# Nanobody variants against an Actinomycetota isoprenyl transferase

Target, isoprenyl transferase from Actinomycetota: MRNLVYRLYEGRLERQLDKSNIPQHIAVMLDGNRRWADKKNGSKAKAGHVAGAQKIFDFLSWCDGLQVPVVTLYLLSTENLKRRDSEELKDLLVILTGLAQEMVRRGNWKLRLVGDRRSLPPNFLEVLEQSELASRDTQGAQVNLAIGYGGRQEITDAMRSIVRDSISHGSDLEKLADSLTPELIAKHLYTSDQPDPDLIIRTSGEQRLSGFLLWQSSNSELYFEEALWPDFRRVDFLRAIRAFARRHRRFGA

Starting nanobody (both chains numbered sequentially): EVQLVESGGGLVQAGGSLRLFCAASGFTVSTYLMAWLRQAPGKRREWVALININGSTNYAKSVKDRFTISRDNAKNTVSLQMNSLKPEDTAIYFCAKRGRSAREGYSSWGQGTQVTVSS

Folding the sequences together gives this model.
């Protein structure tokens, strides 16, 4: 009975969406897995991370239903990686390996690792790179896996890339300085070939971006959701999309 | 310099078909959301169809199942196939490129091509 009511309501929400204003790029900060596990009678954090990984497939299917071409998942920050020897970190890396491999097996998404690859354990990085390669020709949404991601590091890497390009072309420092523009910096970001995020969703009630997509988010709509990530429902997703669509005027509106 | 040039407009009888073309220069069509919009006399400009960077498409309700947007990456063009045309489809049709974010909206436009559908 309750599921039928939600299905009818979700159908109404989806039909009311302005198809000209669907986000091209949705980014999500998947927060609340540890807290969710704690609410399950003190379940270990691993159980929350497993549930959170399973919810990602629901989320991606909802994005596919709206034909969203780019999705970014904030899975592991550079700060979280500083705790490499913890049992929780080891469990999380195994879960993320399984997540990437399952995405490849389903064959619906093109994967890209977004982050500082140098910060990742080599065997873990190898699995992610193989997943990128295996999915490179997939005809579906681009899914960015933000793992080992820090916004300040991304900007640093972009500046390093600009300098190295300048050296390879034999430019002097004066010409390099004169060439620096926001557009040039953007061309050297991890996601330079993709649209900027139109909508960023953060679950679990946190109302900050924590350096996520630091440069690219300057024009993003922010949607802060109280639900913990494993409890995030399709109706919550559709409400976020509706809120975004209502804020963005059609040309001439 | 970014340029968009529409062509293929004309006069057609109701129920007929017409194919519009948009030639793009100064950028690669496959790296941006591309759209067709139209403006009838005395009306505001309205969205007709779009094609996303991954090739997925969406249509206004008034043209769904009658119009098809497509692109040819080799020729750097976007097309709009218009079938089962109605007098209500009479308008100037514009090709547009969206900026890198929704806030930018459509950042470049063509001059438009006239489509007239007689009853």
């Amino acid at each position: 009975m309750r599921n039928l009511v939600y299905r009818l309501y979700e159908g109404r929400l989806e039909r009311q969406l302005d198809k000209s204003n669907i986000p091209q790029h949705i980014a999500v900060m998947l927060d609340g897995n540890r807290r969710w596990a704690d609410k399950k009678n003190g379940s270990k954090a691993k159980a929350g991370h497993v549930a959170g990984a399973q919810k990602i497939f629901d989320f991606l299917s909802w994005c596919d239903g709206l034909q969203v071409p780019v999705v970014t998942l904030y899975l592991l920050s550079t700060e979280n990686l500083k705790r490499r020897d913890s049992e929780e970190l080891k469990d999380l890396l195994v879960i993320l390996t399984g997540l990437a491999q399952e995405m490849v097996r389903r064959g619906n998404w093109k994967l890209r690792l977004v982050g500082d690859r140098r910060s990742l354990p080599p065997n873990f990085l190898e699995v992610l790179e193989q997943s990128e390669l295996a999915s490179r020709d997939t005809q579906g949404a681009q899914v960015n896996l933000a793992i080992g991601y820090g916004g300040r590091q991304e900007i640093t890497d972009a500046m390093r890339s600009i300098v190295r390009d300048s050296i390879s072309h034999g430019s002097d420092l004066e010409k390099l300085a004169d060439s620096l523009t926001p557009e040039l910096i953007a061309k050297h970001l991890y996601t330079s070939d993709q649209p900027d995020p139109d909508l960023i969703i953060r679950t679990s009630g946190e109302q900050r971006l924590s350096g996520f997509l630091l440069w690219q988010s300057s024009n993003s709509e922010l949607y802060f959701e109280e639900a913990l990530w494993p409890d995030f429902r399709r109706v919550d997703f559709l409400r976020a999309i509706r809120a975004f669509a209502r804020r963005h005027r059609r040309f001439g509106a | 310099e970014v340029q968009l040039v529409e062509s293929g407009g004309g006069l057609v009888q109701a129920g007929g078909s017409l194919r519009l073309f948009c030639a793009a220069s100064g950028f690669t069509v496959s790296t941006y959301l591309m759209a067709w919009l139209r403006q009838a006399p005395g009306k505001r400009r309205e969205w007709v169809a779009l094609i996303n960077i991954n090739g997925s498409t969406n249509y206004a309700k008034s043209v769904k199942d009658r119009f098809t947007i497509s692109r040819d990456n080799a020729k750097n063009t976007v097309s709009l196939q218009m079938n089962s045309l109605k007098p209500e489809d009479t308008a100037i049709y514009f090709c547009a490129k969206r900026g890198r974010s929704a806030r930018e909206g459509y950042s470049s436009w063509g001059q438009g091509t006239q489509v007239t559908v007689s009853s």

All structures and binding outcomes described here are computational predictions, and none has been measured.

Design 1. A102D changes a CDR3 alanine that lies against target D198, F244 and H248 and hydrogen-bonds to D198 through its backbone. Computed binding goes down sharply from the starting design. The variant has no reliable modelled placement, plausibly because a carboxylate is repelled by D198 and poorly suited to the nonpolar F244.

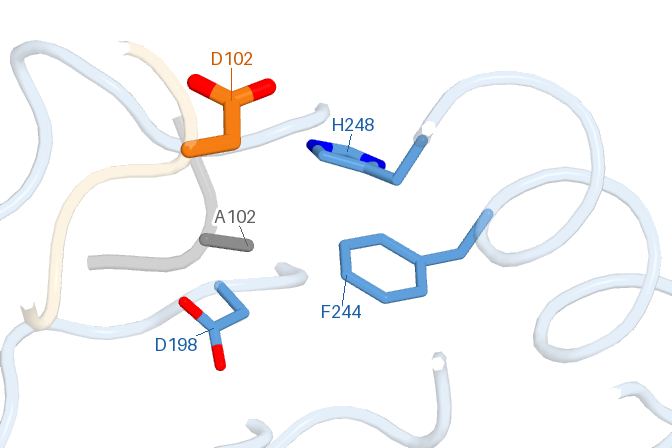
A102D laid onto the earlier design's pose, with the old side chain gray, the new one orange and target D198, F244 and H248 blue. Here and below, any dashes link polar atoms that lie close in one sampled model; the description keeps to bonds found in a majority of the models.

Design 2. A102L gives the same alanine, beside target D198, F244 and H248, a larger nonpolar side chain. This is expected to reduce affinity relative to the start. Leucine keeps those contacts and adds target N21 and Q24, while binder S56 leaves target Q67. The extra bulk may shift the nanobody, so touching more residues need not mean fitting better.

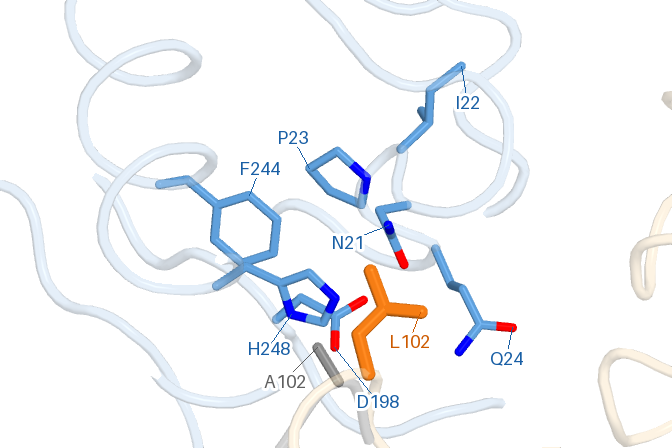
A102L with target N21, Q24, D198, F244 and H248.

Design 3. N52G removes a CDR2 side chain that rests on target P69. Computed binding is essentially unchanged, and the starting design is kept. Glycine only grazes target Q24, suggesting that the asparagine's contact with P69 contributes little in this background.

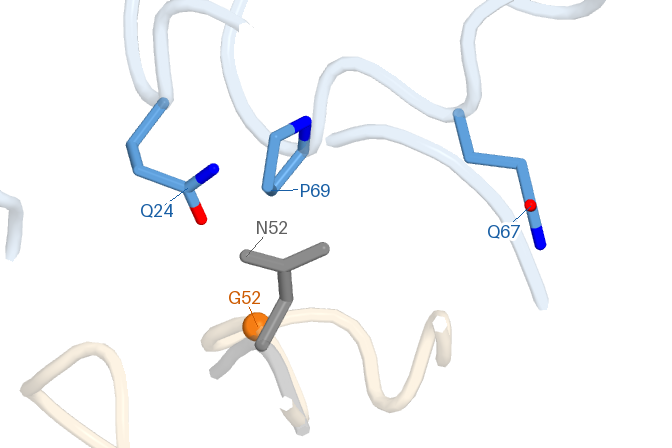
N52G with target Q24, Q67 and P69.

Design 4. S101T adds a methyl group to a CDR3 serine that only brushes target D196, D198 and N219. The variant is predicted to bind more weakly than the start. Threonine sits against D196 and N219, but binder R100 loses its hydrogen bond to the backbone of target S192. Branching so near the main chain may disturb the loop.

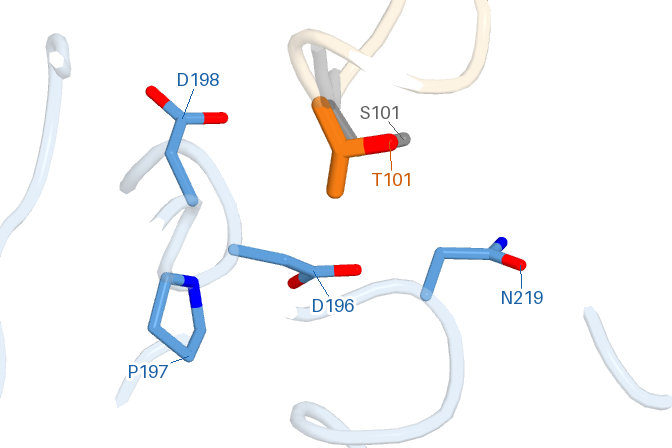
S101T with target D196, D198 and N219.

Design 5. A102R puts a long, positive side chain where the binder's alanine meets target D198, F244 and H248. Against the start, it is computed to be strongly unfavorable. No dependable binding mode emerges. Although arginine could in principle pair with D198, the aspartate and leucine results also fit a site with little spare room.

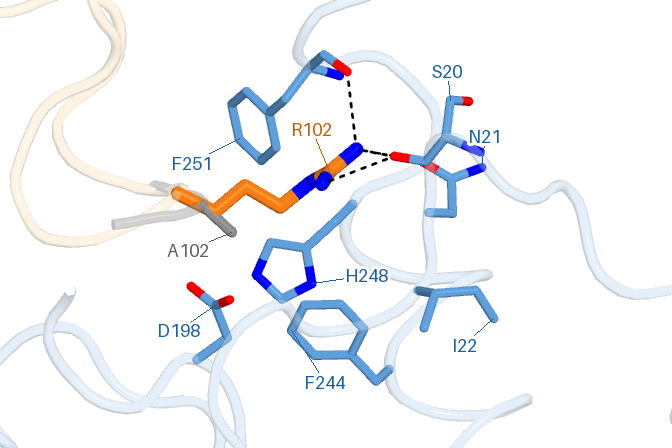
A102R with target N21, D198, F244, H248 and F251.

Design 6. L33R replaces a CDR1 leucine that contacts target Q24. Computed binding goes down steeply, leaving the start as the best design so far. The complex cannot be modelled with confidence, so the reason is uncertain, but a long, charged side chain may be hard to accommodate here.

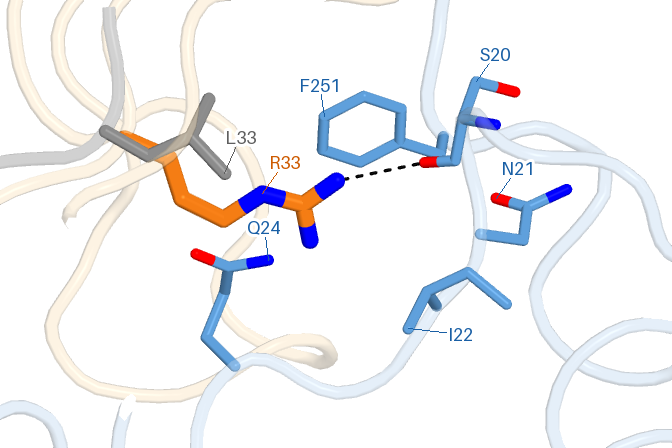
L33R with target S20, N21, I22, Q24 and F251.

Design 7. S56Y swaps a CDR2 serine touching target Q67 for an aromatic residue. The mutation is expected to enhance affinity and is carried forward. Tyrosine still lies on Q67, binder N52 gains a hydrogen bond to the Q67 backbone, and binder W47 reaches target F251. The broad ring probably covers Q67 better and helps seat the surrounding residues.

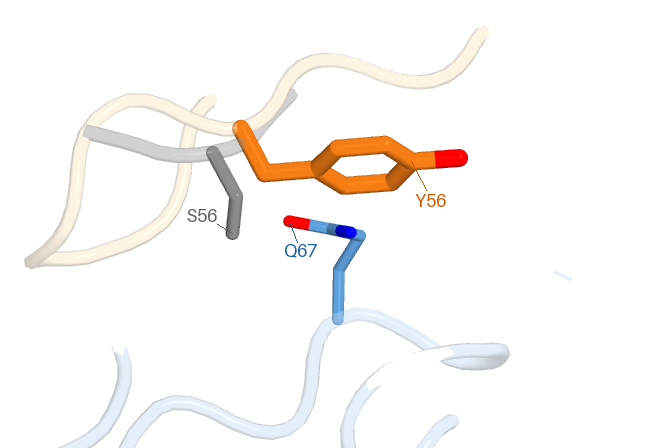
S56Y with target Q67.

Design 8. L33P, made on the S56Y design, puts proline in place of the leucine against target Q24. The variant is predicted to bind much more weakly. Proline hardly reaches Q24, binder L37 and W47 lose target F251, and binder L50 loses target S20. Binder K64 also approaches the like-charged target K19. A shorter side chain and a constrained backbone may unseat the framework face.

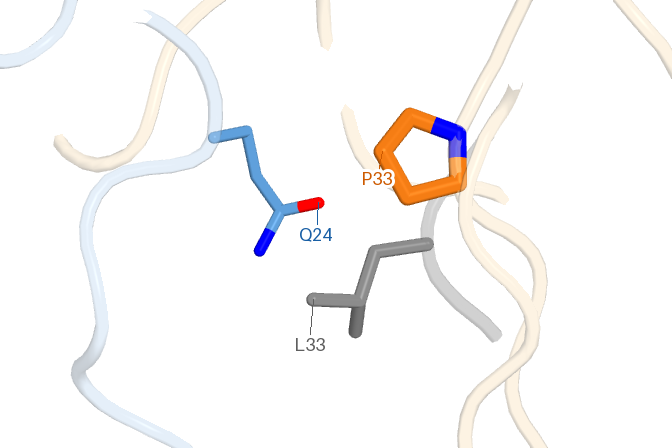
L33P with target Q24.

Design 9. N52L replaces the CDR2 asparagine that now hydrogen-bonds to the backbone of target Q67. Computed binding falls far below that of the S56Y design. Leucine cannot make that bond and instead contacts target Q24 and P69, while binder I53 loses P69. Since glycine is tolerated in the starting background, misplaced nonpolar bulk may matter more than the missing bond.

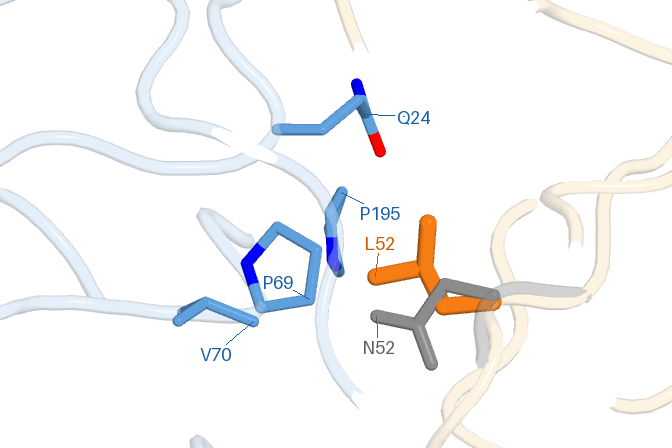
N52L with target Q24, P69, V70 and P195, the old binder laid onto the new pose.

Design 10. R98P removes a CDR3 arginine that lies along target Q24 and forms a salt bridge with target D198. It is computed to be highly unfavorable compared with the S56Y design. Proline makes only glancing contact with target R250. Despite some new packing elsewhere, binder R100 and A102 lose their backbone hydrogen bonds to target D196 and D198 respectively, which suggests a distorted loop.

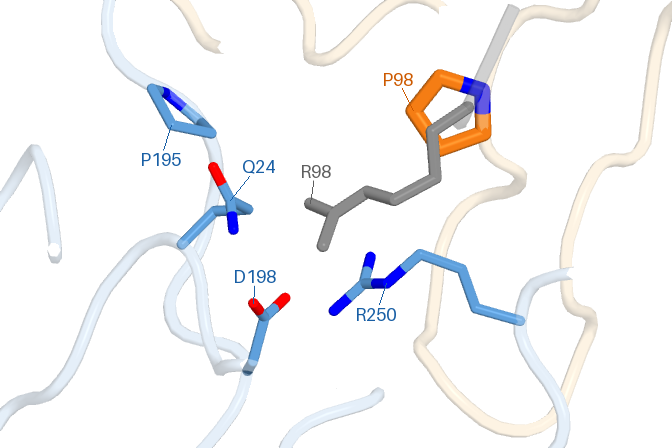
R98P with target Q24, P195, D198 and R250.

Design 11. N58D places a negative charge at a CDR2 position that touches target K19. Computed binding goes down from the S56Y design. Aspartate still contacts K19 but forms no salt bridge with it. Binder W47 loses K19, and binder R98 loses target Q24 and D198. The charge may unsettle the interface without gaining a partner in return.

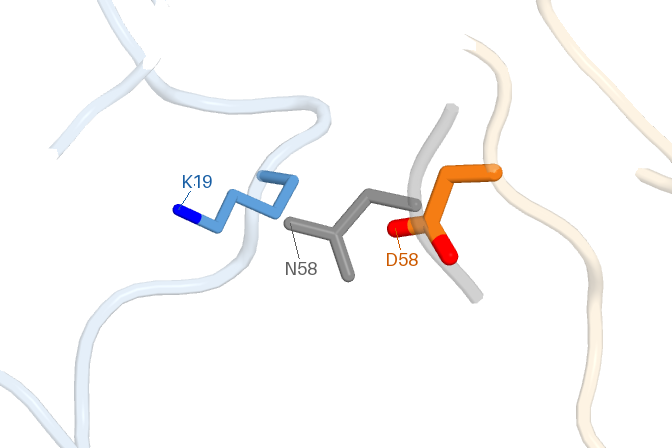
N58D with target K19.

Design 12. R98S puts a small polar residue in place of the arginine that engages target Q24 and D198. Predicted affinity stays about level, and S56Y remains the best design so far. Serine has no consistent target contact, and binder A102 loses target H248. The salt bridge thus appears dispensable, pointing to backbone constraint as the likelier problem with proline.

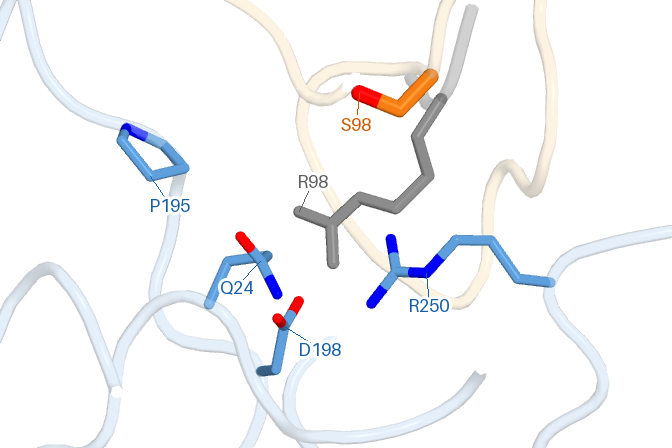
R98S with target Q24, P195, D198 and R250.

Design 13. S101R lengthens the CDR3 serine that, in the S56Y design, lightly touches target D198 and N219. It is computed to be roughly neutral and is not kept. Arginine forms a salt bridge with target D196, and nearby binder residues gain hydrogen bonds, but binder A102 loses its hold on target D198 and F244. These gains and losses may cancel.

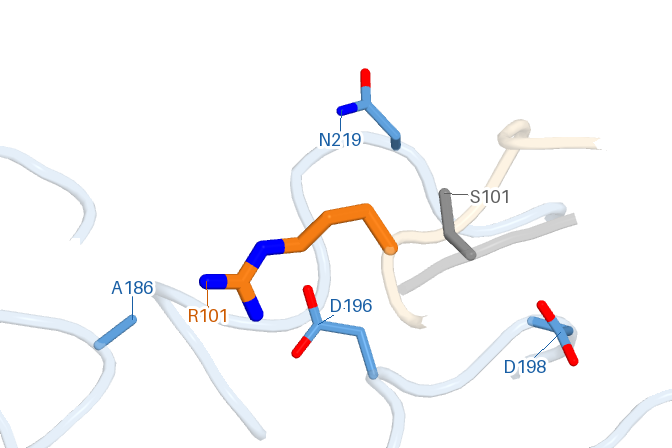
S101R with target D196, D198 and N219.

Design 14. I53T makes a CDR2 residue that contacts target P69 and P195 smaller and more polar. Computed binding goes up, and the mutation is kept alongside S56Y. Threonine retains only P195, while binder N54 gains a hydrogen bond to target K110. The smaller side chain may let the loop settle more comfortably.

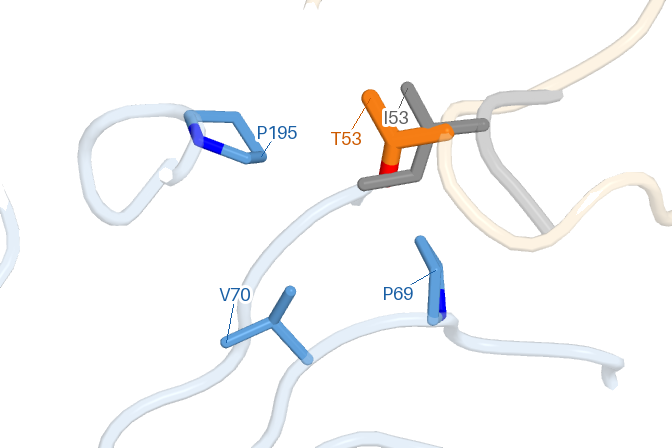
I53T with target P69, V70 and P195.

Design 15. R100S shortens a CDR3 arginine that hydrogen-bonds to the backbones of target S192 and Q194 and holds target D196 by both a salt bridge and a main-chain hydrogen bond. This is expected to reduce affinity greatly relative to the I53T/S56Y design. Of those contacts only the main-chain bond survives, and binder N54 loses target K110. Serine probably lacks the reach and charge to anchor this acidic target loop.

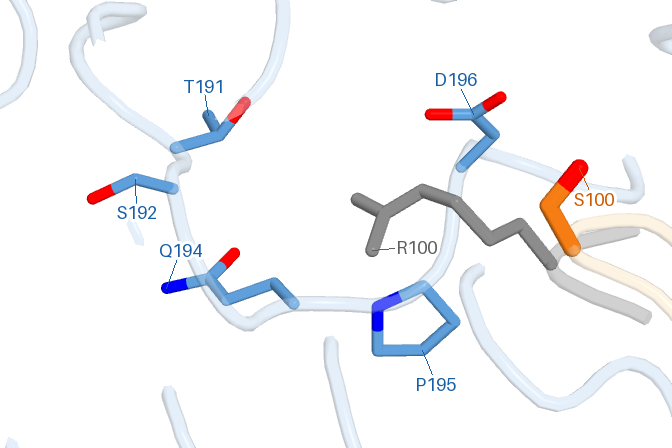
R100S with target S192, Q194 and D196.

Design 16. N54A trims a CDR2 asparagine that rests on target P69 and hydrogen-bonds to target K110 and the backbone of target G140. The variant is predicted to bind more tightly and becomes the best design so far. Alanine keeps P69 and gives up both bonds, so the contacts do not explain the gain. Those bonds may not repay the cost of stripping water from the amide.

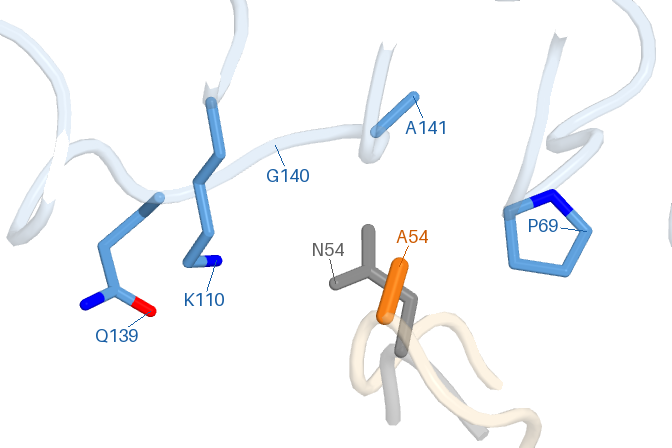
N54A with target P69, K110 and G140.

Design 17. L33R, now on the I53T/N54A/S56Y background, replaces the CDR1 leucine beside target Q24. Computed binding goes down sharply, and leucine is retained. Arginine contacts Q24 and hydrogen-bonds to the backbone of target I22, while binder R98 loses its salt bridge with target D198. Because R98S is tolerated, burying a bulky charge seems a likelier cause than that lost bridge.

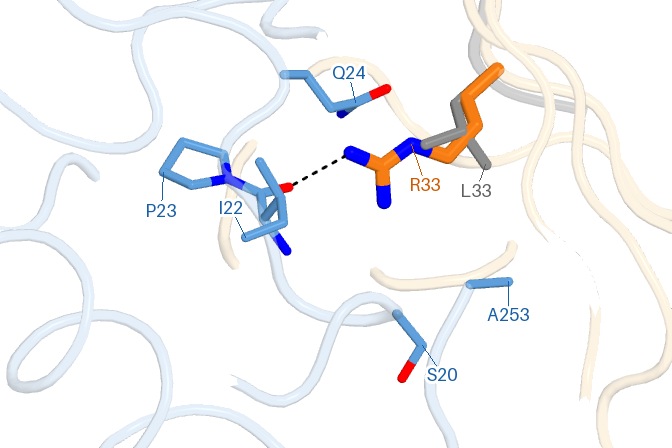
L33R with target S20, I22, P23 and Q24.

The best design overall carries I53T, N54A and S56Y, has a confidently modelled interface, and is predicted to bind much more tightly than the start: EVQLVESGGGLVQAGGSLRLFCAASGFTVSTYLMAWLRQAPGKRREWVALINTAGYTNYAKSVKDRFTISRDNAKNTVSLQMNSLKPEDTAIYFCAKRGRSAREGYSSWGQGTQVTVSS

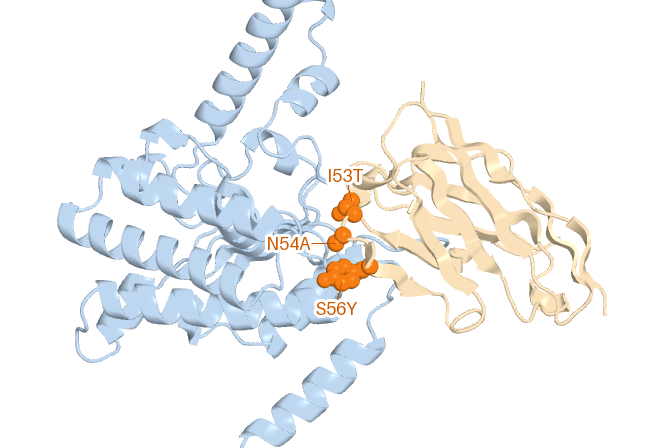
The final complex, with the target pale blue, the binder pale orange and side chains that differ from the start as orange spheres.

The predictions favor a CDR3 with arginine at 100, reaching the target loop from S192 to D196, and a small alanine at 102 against target D198, F244 and H248. In CDR1 they favor leucine at 33 beside target Q24. Binder L37, W47 and Y106 also meet target F251 in the model, although these positions are not varied.

In CDR2, predicted binding is best with tyrosine at 56 on target Q67 and compact residues at 53 and 54: threonine by target P195 and alanine by target P69. Asparagine suits binder positions 52 and 58. Glycine at 52, serine at 98 and arginine at 101 are each tolerated where tested, without predicted benefit.

On the binder, the predictions argue against larger or charged side chains at 102, shortening R100 to serine, arginine at 33, and proline at 33 or 98. They also disfavor leucine at 52, threonine at 101 and aspartate at 58. Extra contacts or a nearby opposite charge do not by themselves raise computed affinity for this surface.